The target is HisH, a subunit of imidazole glycerol phosphate synthase from Rhodopseudomonas palustris: MSVAIVDYGSGNLHSAAKAFERAARSMENPEPILVTRDPDQVFRADRVVLPGVGAFADCRKGLDSIDGMVQALNETVRDKARPFFGICVGMQLMATRGKEHVTTDGLNWIAGDVVKIAPDREDLKIPHMGWNTLDPVREHPVLEKLPLGPKGLHAYFVHSFHLAAEHEGDVLARADYGGPVTAVVGKDTAIGTQFHPEKSQRFGLALISNFLKWKP

The starting design is a 65-residue helical minibinder: DDELEELVAFLIELIQEMFRRYPFSEEIKQQYQQLLEKIKGMSNSQKIPALEEFYQQLFEEVDQQ

Predicted structure:
Amino acid sequence: MSVAIVDYGSGNLHSAAKAFERAARSMENPEPILVTRDPDQVFRADRVVLPGVGAFADCRKGLDSIDGMVQALNETVRDKARPFFGICVGMQLMATRGKEHVTTDGLNWIAGDVVKIAPDREDLKIPHMGWNTLDPVREHPVLEKLPLGPKGLHAYFVHSFHLAAEHEGDVLARADYGGPVTAVVGKDTAIGTQFHPEKSQRFGLALISNFLKWKP
Amino acid sequence: DDELEELVAFLIELIQEMFRRYPFSEEIKQQYQQLLEKIKGMSNSQKIPALEEFYQQLFEEVDQQ
């Protein structure tokens, strides 16, 4: 059994790999963590992690530059129903489309648009950067037993855009940044976080551990 | 610790990417060099908010153009 972290030229692959390996080592049957740009390895993996930083269109272009990668992701998630975890722009890529500078098609797993955040306070700047808590919206195995709410543990955010989901049922948690921003999405066997679990200390490791235990 | 050091490096890379992507004035580039000198004496926990604030400044400059 393996976890594939997709290398398409975006995302902090070293930090992501280290965080997943650390979480996996604490489990009874550690899954090997594979960083790969090979669509066949992604297709054969038991779990897939899609990291991403930077502009939505650049990340989509990076995926498209690897022949068969988008198809492998779709077959893994849609046909084989394997667990999937999108991080930051990797979560945003799950959307119908991104509206960051130009309109770019997403993977279309979560109905909605990736749009610029609009904090309703003048003292809040864009991007949303720093430590913030999560407000739970819907129960999910990946959030199980995590300290959420205003007195919960903090996750590390850095984003100027977020996934505005069409369906409330696809949102698992939000953060407050001059109004709600989407922090966690989930549908079928796919989940995503706007924050970086690999940079979120013990909160992030606990979330990664829940993902590795999750058997949808 | 190692996680905070990695976060500092990540923030620096985000700022560098902004400079690669957008034309910024020489004044703003000089402000960044001054920031790098200023934070040399700081702990990683102190560097992080300083770098975050500068990145937000860069984004605001781009957004207003």

The site is made mostly of target loops, and the binder meets it with helices 1 and 3. On helix 1, F10 rests against target V53, V158 and K199, while E3, E6 and R21 form salt bridges with target R22, K18 and D58, respectively. On helix 3, E52, Y55, Q56 and F59 cover a patch around target P127, M129 and Y156, and D63 pairs with target K116. All structures and binding effects described here are computed, not measured. Each variant is built on and compared with the incumbent, the best design so far.

What L4Y and Q56W do, basically, is leave predicted binding as it was. W56 lies against target K125, P127 and M129 and hydrogen bonds to the P127 backbone, just as the glutamine does, so the larger ring finds no new partner. Binder position 4 only grazes the target with either side chain. The starting design remains the incumbent.

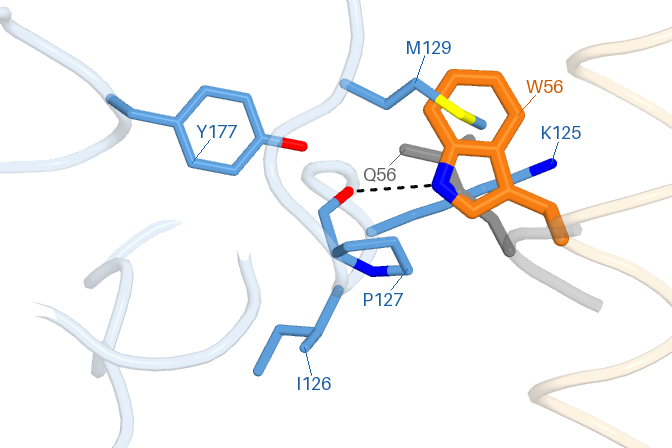
Q56W is shown with target K125, P127 and M129, with the old side chain in gray, the new one in orange and target residues in blue. In every panel, a dashed line is a polar contact in that particular model; some don't hold up in repeat predictions, and the text doesn't count them.

When you put F10W and Y55V into the binder, predicted affinity for the target falls. The variant has no reliable pose, so only the old contacts offer clues. Tryptophan may be too bulky for the space by target V53, V158 and K199, or valine too short to replace the tyrosine on target P127 and M129.

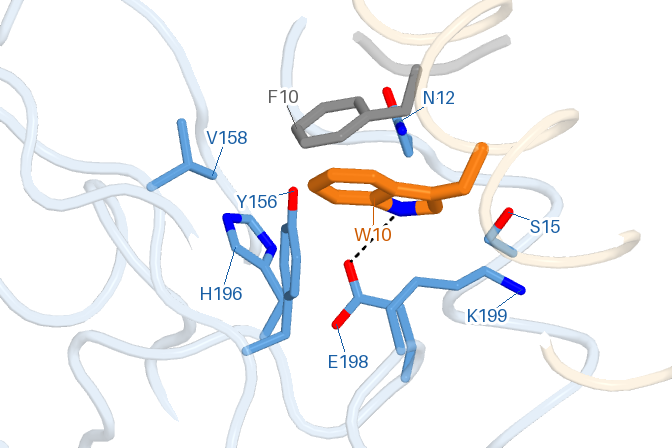
F10W is shown with target N12, V158, H196 and K199.

Binding-wise, the variant with E3D, P23T, S43T and F59M is predicted to be essentially unchanged. D3 keeps the salt bridge to target R22, and both threonines sit in binder loops off the interface. F59 touches target K116, I126, P127 and S160, whereas M59 reaches only P127. New contacts elsewhere, such as binder L7 with target W131, may offset that loss.

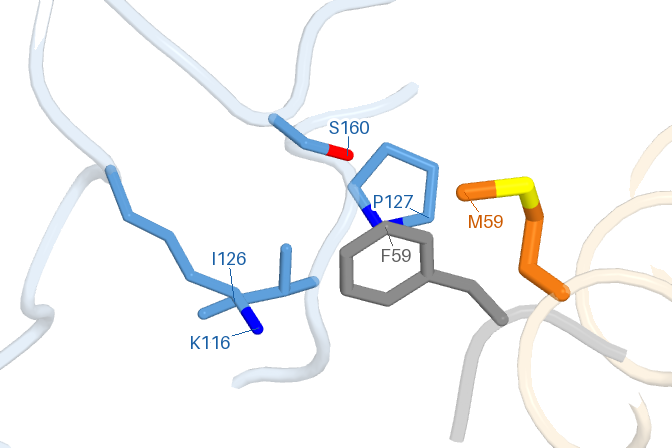
F59M is shown with target K116, I126, P127 and S160.

As far as binding the target goes, F10D with E52F is predicted to be highly detrimental. No dependable pose emerges. Aspartate puts a charge where the ring meets target V53 and V158, and phenylalanine cannot make the hydrogen bond from binder E52 to target Y156. Either change could be responsible.

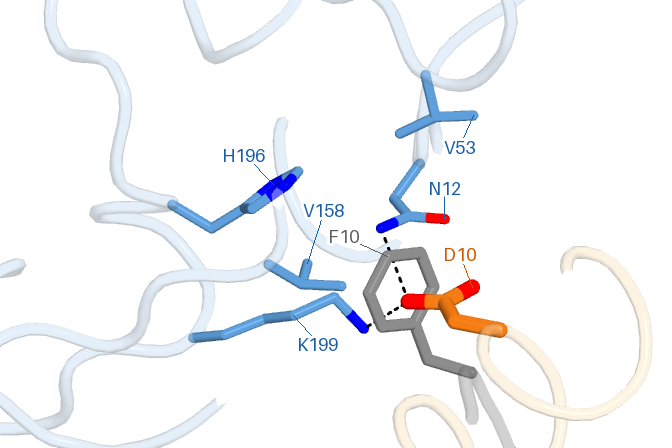
F10D is shown with target V53, V158, H196 and K199.

Once F10Y and R21T are introduced, the design becomes a weaker binder in the prediction. Y10 hydrogen bonds to target N12 and H196 but leaves V53, and T21 gives up the salt bridge to target D58. Burying a hydroxyl costs it its water, so new hydrogen bonds need not pay off, though the lost bridge could equally explain the decline.

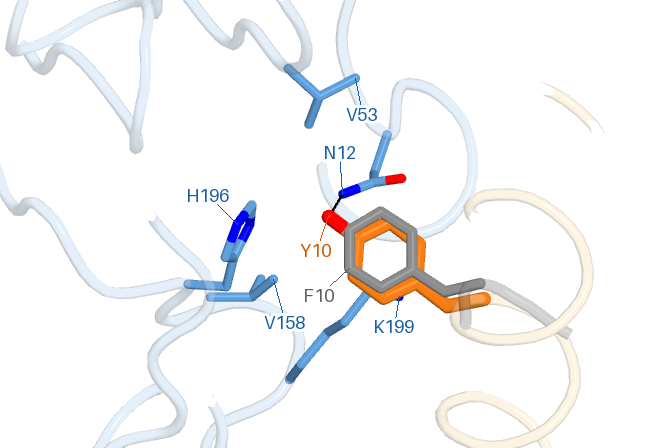
F10Y is shown with target N12, V53, V158 and H196.

The computed effect of L4N and F10Q is to reduce binding. The binder adopts a different pose, with Q10 against target K125, away from the phenylalanine's site, and N4 loses the leucine's faint contact with target Q201. This suggests that the ring at binder position 10 helps hold helix 1 in place.

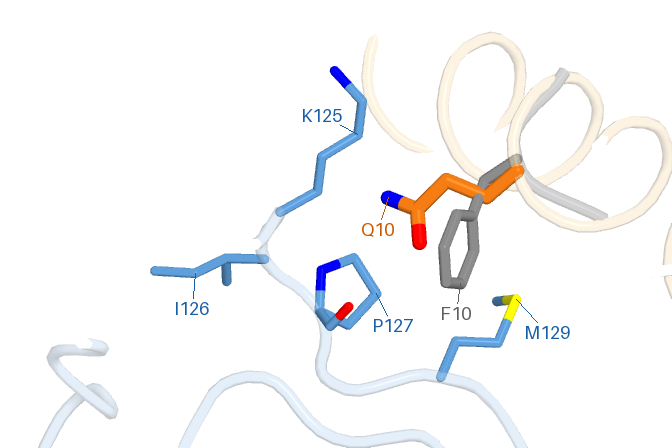
F10Q is shown with target K125, I126, P127 and M129, with the old binder laid onto the new pose.

With just E3D and F59M in the binder, predicted affinity falls slightly. D3 retains the contacts with target R22 and Q201, while M59 again keeps only target P127. The smaller footprint may account for the dip, as may the loss of the bridge between binder R21 and target D58.

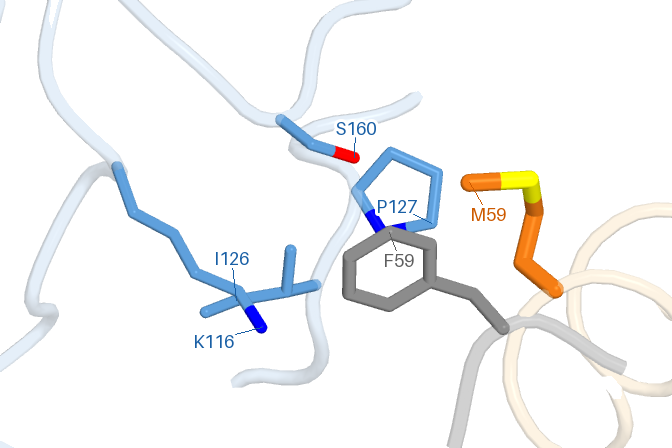
F59M is shown beside target K116, I126, P127 and S160.

In predicted binding, the variant with E6D, E13D, E53N and F59M is greatly improved. On helix 1, D6 keeps the hydrogen bond to target S15 but switches its salt bridge from target K18 to K199, the lysine that binder F10 also touches. Positions 13 and 53 make no lasting contact before or after, and M59 touches only target P127.

The shorter acid at position 6 plausibly fits better between target S15 and K199, especially since the earlier variants with F59M show no gain, but it is not tested alone. All four substitutions carry forward in the new incumbent.

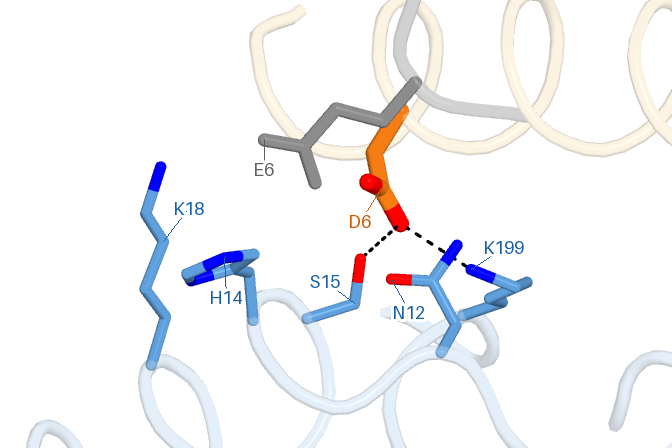
E6D is shown with target S15, K18 and K199.

For binding the target, F10D with Q56E is computed to be strongly detrimental. The binder cannot be placed with confidence. Besides the loss of the ring at position 10, glutamate lacks the amide with which Q56 can donate a hydrogen bond to the backbone of target P127, so both helices may suffer.

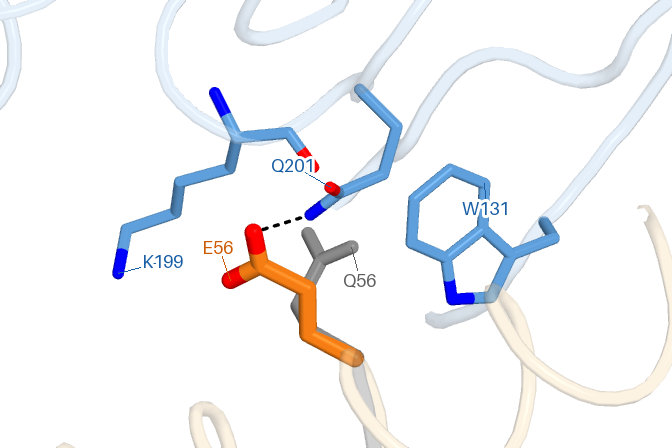
Q56E is shown with target W131, K199 and Q201, with the old binder laid onto the new pose.

Once L11F, L14Y, Y22T and E52I are introduced, the design is expected to be a much weaker binder. In the incumbent, L14 rests on target V158, L11 skims target M129 and Y156, and loop residue Y22 brushes target H101. Larger rings could crowd helix 1, and I52 cannot hydrogen bond to target Y156. With no trustworthy pose, these remain guesses.

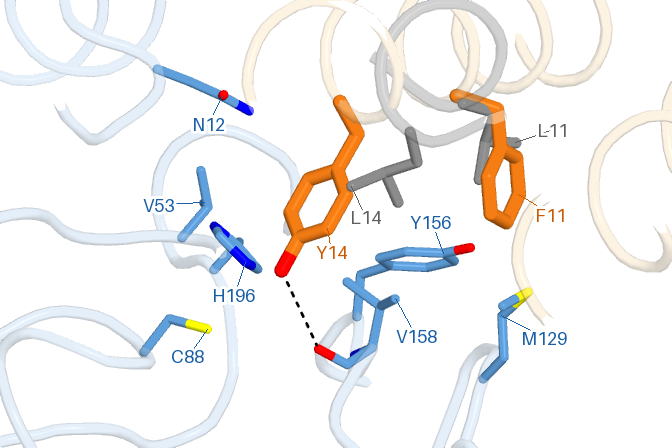
L14Y and L11F are shown with target V53, M129, Y156 and V158.

What E17A and R21K do is boost predicted binding. K21 keeps the arginine's salt bridge to target D58, position 17 has no steady partner either way, and binder Q56 regains contact with target K125. The contacts explain little here, although alanine may help by favoring the helix. Both substitutions join the incumbent.

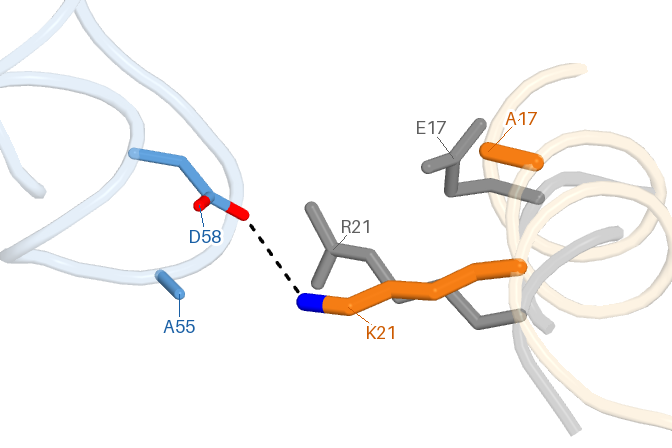
R21K and E17A are shown with target A55 and D58.

When you put K21I and E52H into the binder, modelled affinity holds. I21 trades the salt bridge for packing against target A55 and D58, while binder R20 takes over the pairing with D58, which may cushion the change. H52 reproduces the glutamate's contacts with target M129 and Y156, including the hydrogen bond to Y156, so a negative charge appears dispensable there. Neither substitution is kept.

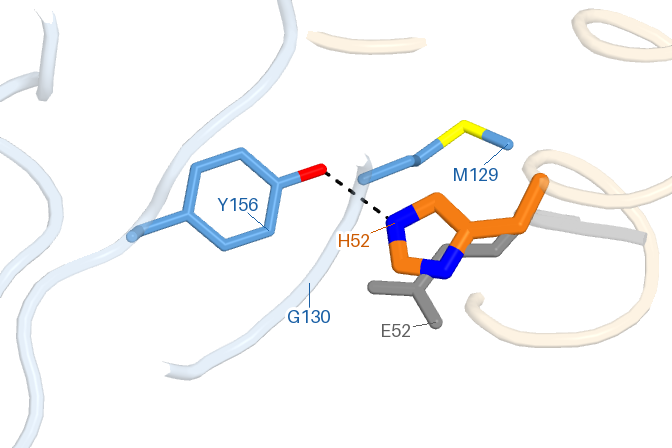
E52H is shown with target M129, G130 and Y156.

Binding-wise, the E3D and Q57D variant is computed to be about unchanged. D3 forms a salt bridge with target R22, where this incumbent's E3 merely grazes target Q201. Position 57, previously free, now pairs with target K125, but binder E60 loses its bridge to that lysine. This looks like an exchange of partners with little net benefit, and the incumbent stands.

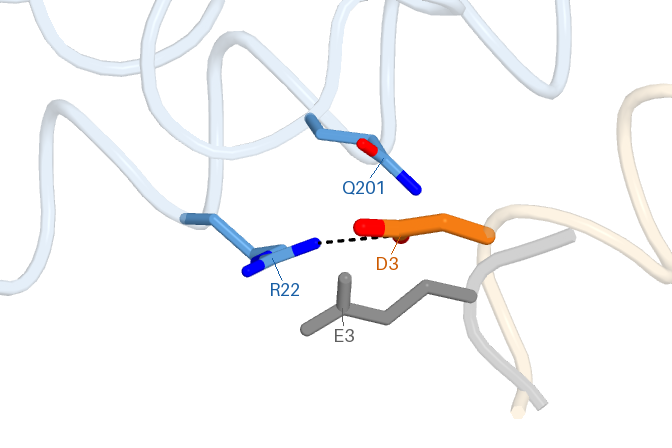
E3D is shown with target R22 and Q201.

As far as predicted binding goes, L11I with F24L is beneficial. Where L11 only skims target M129 and Y156, the branched I11 settles against M129. On helix 3, Y55 gains contact with target V158 and Q56 with target P127. Closer nonpolar packing is a plausible cause, though L24, in a binder loop off the interface, could contribute indirectly. Both carry forward.

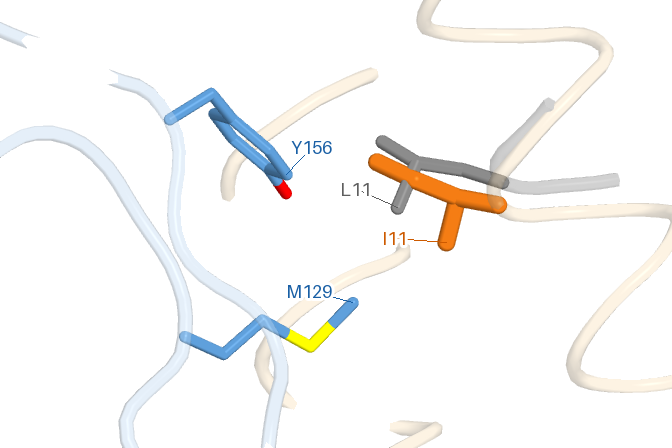
L11I is shown with target M129 and Y156.

Once E3D, L36M, M59Q and Q64S are introduced, the design is predicted to bind neither more tightly nor more weakly. Q59 touches target P127 as methionine does, D3 loosens its hold on target R22 and Q201, and binder positions 36 and 64 stay clear of the target. Positions 3 and 59 appear tolerant.

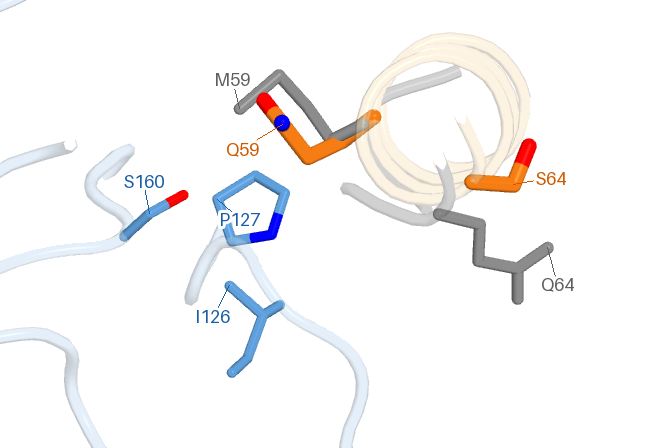
M59Q and Q64S are shown with target I126, P127 and S160.

What K38D and L58I do, in the prediction, is leave binding about where it was. Neither position, on helices 2 and 3 respectively, engages the target before or after. An added contact between binder Q56 and target M129 brings no evident benefit.

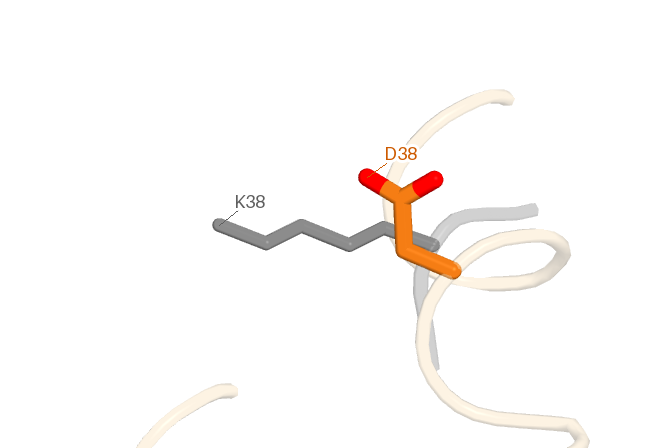
K38D is shown, with no target residue close enough to draw.

When D2P and L58I go into the binder, predicted affinity holds. Neither has a steady target partner, and the interface stays the same. Proline is often tolerated at the start of a helix, which may be why it costs little here.

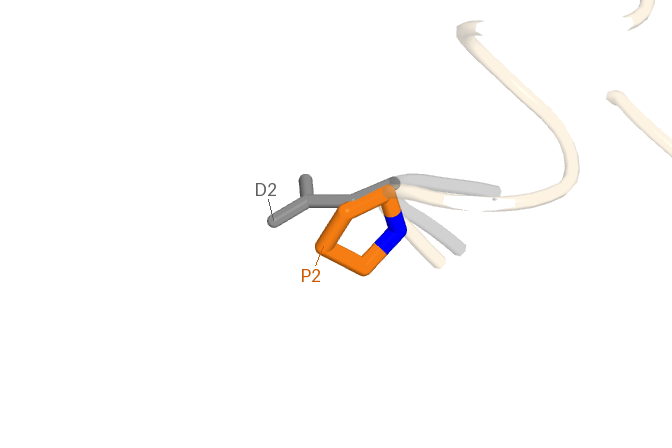
D2P is shown, with no target residue near enough to include.

In modelled binding, the F10D and I11D variant is severely impaired. It has no reliable pose. The incumbent's F10 nestles among target N12, V53, V158, H196 and K199, with I11 on target M129. Adjacent carboxylates would remove that packing and be costly to bury, consistent with the other variants carrying F10D.

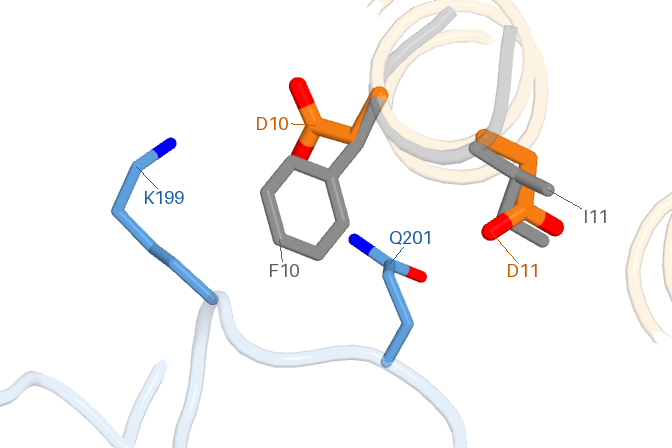
F10D and I11D are shown with target K199 and Q201, with the old binder laid onto the new pose.

As far as binding the target goes, K38D with P49K is predicted to be neutral. These positions on helices 2 and 3 make no lasting contact with either the old or the new side chains, and no contacts shift elsewhere. The incumbent stays.

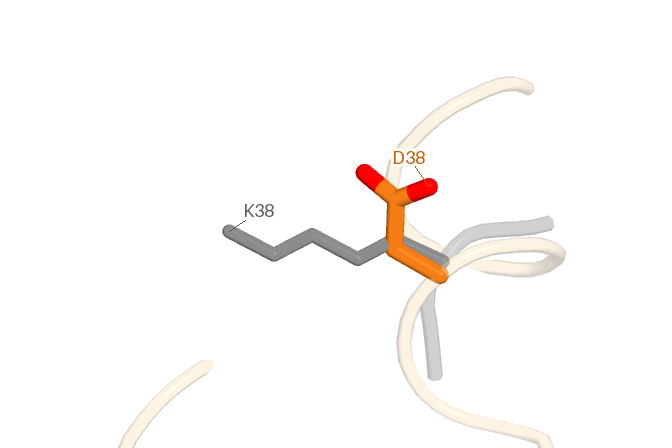
K38D is shown, with no target residue within drawing range.

The best design carries E6D, L11I, E13D, E17A, R21K, F24L, E53N and F59M. Its interface is modelled with confidence, and it is predicted to bind far better than the start: DDELEDLVAFIIDLIQAMFRKYPLSEEIKQQYQQLLEKIKGMSNSQKIPALENFYQQLMEEVDQQ

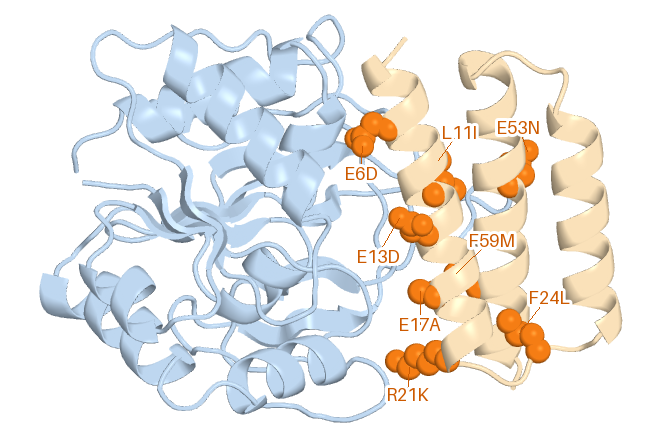
The final complex is shown with the target in pale blue, the binder in pale orange and the side chains that differ from the start as orange spheres.

The predictions favor a nonpolar center on binder helix 1: phenylalanine at 10 against target V53, V158, H196 and K199, flanked by L7 on target W131 and Y156, I11 on target M129 and L14 on target V158. Around it they favor a short acid at 6 for target S15 and K199, and a nearby positive charge for target D58, supplied here by K21. D6, I11 and K21 each arrive with other substitutions, so their individual benefits are inferred.

On helix 3, the favored design has a hydrogen-bonding side chain at 52 for target Y156, tyrosine at 55 over target P127 and M129, and a donor at 56 for the P127 backbone. At the edges, binder E3 and D63 pair with target R22 and K116. Positions 3 and 59 allow some variation, and rearranging peripheral salt bridges offers little predicted gain.

Above all, the predictions argue against putting charge into the nonpolar center. Every variant that replaces F10 is computed to bind worse, even with another aromatic, although each also carries a second substitution. Larger rings at binder positions 11 and 14, and side chains that forfeit the hydrogen bonds at 52 or 56, warrant caution on similarly combined evidence.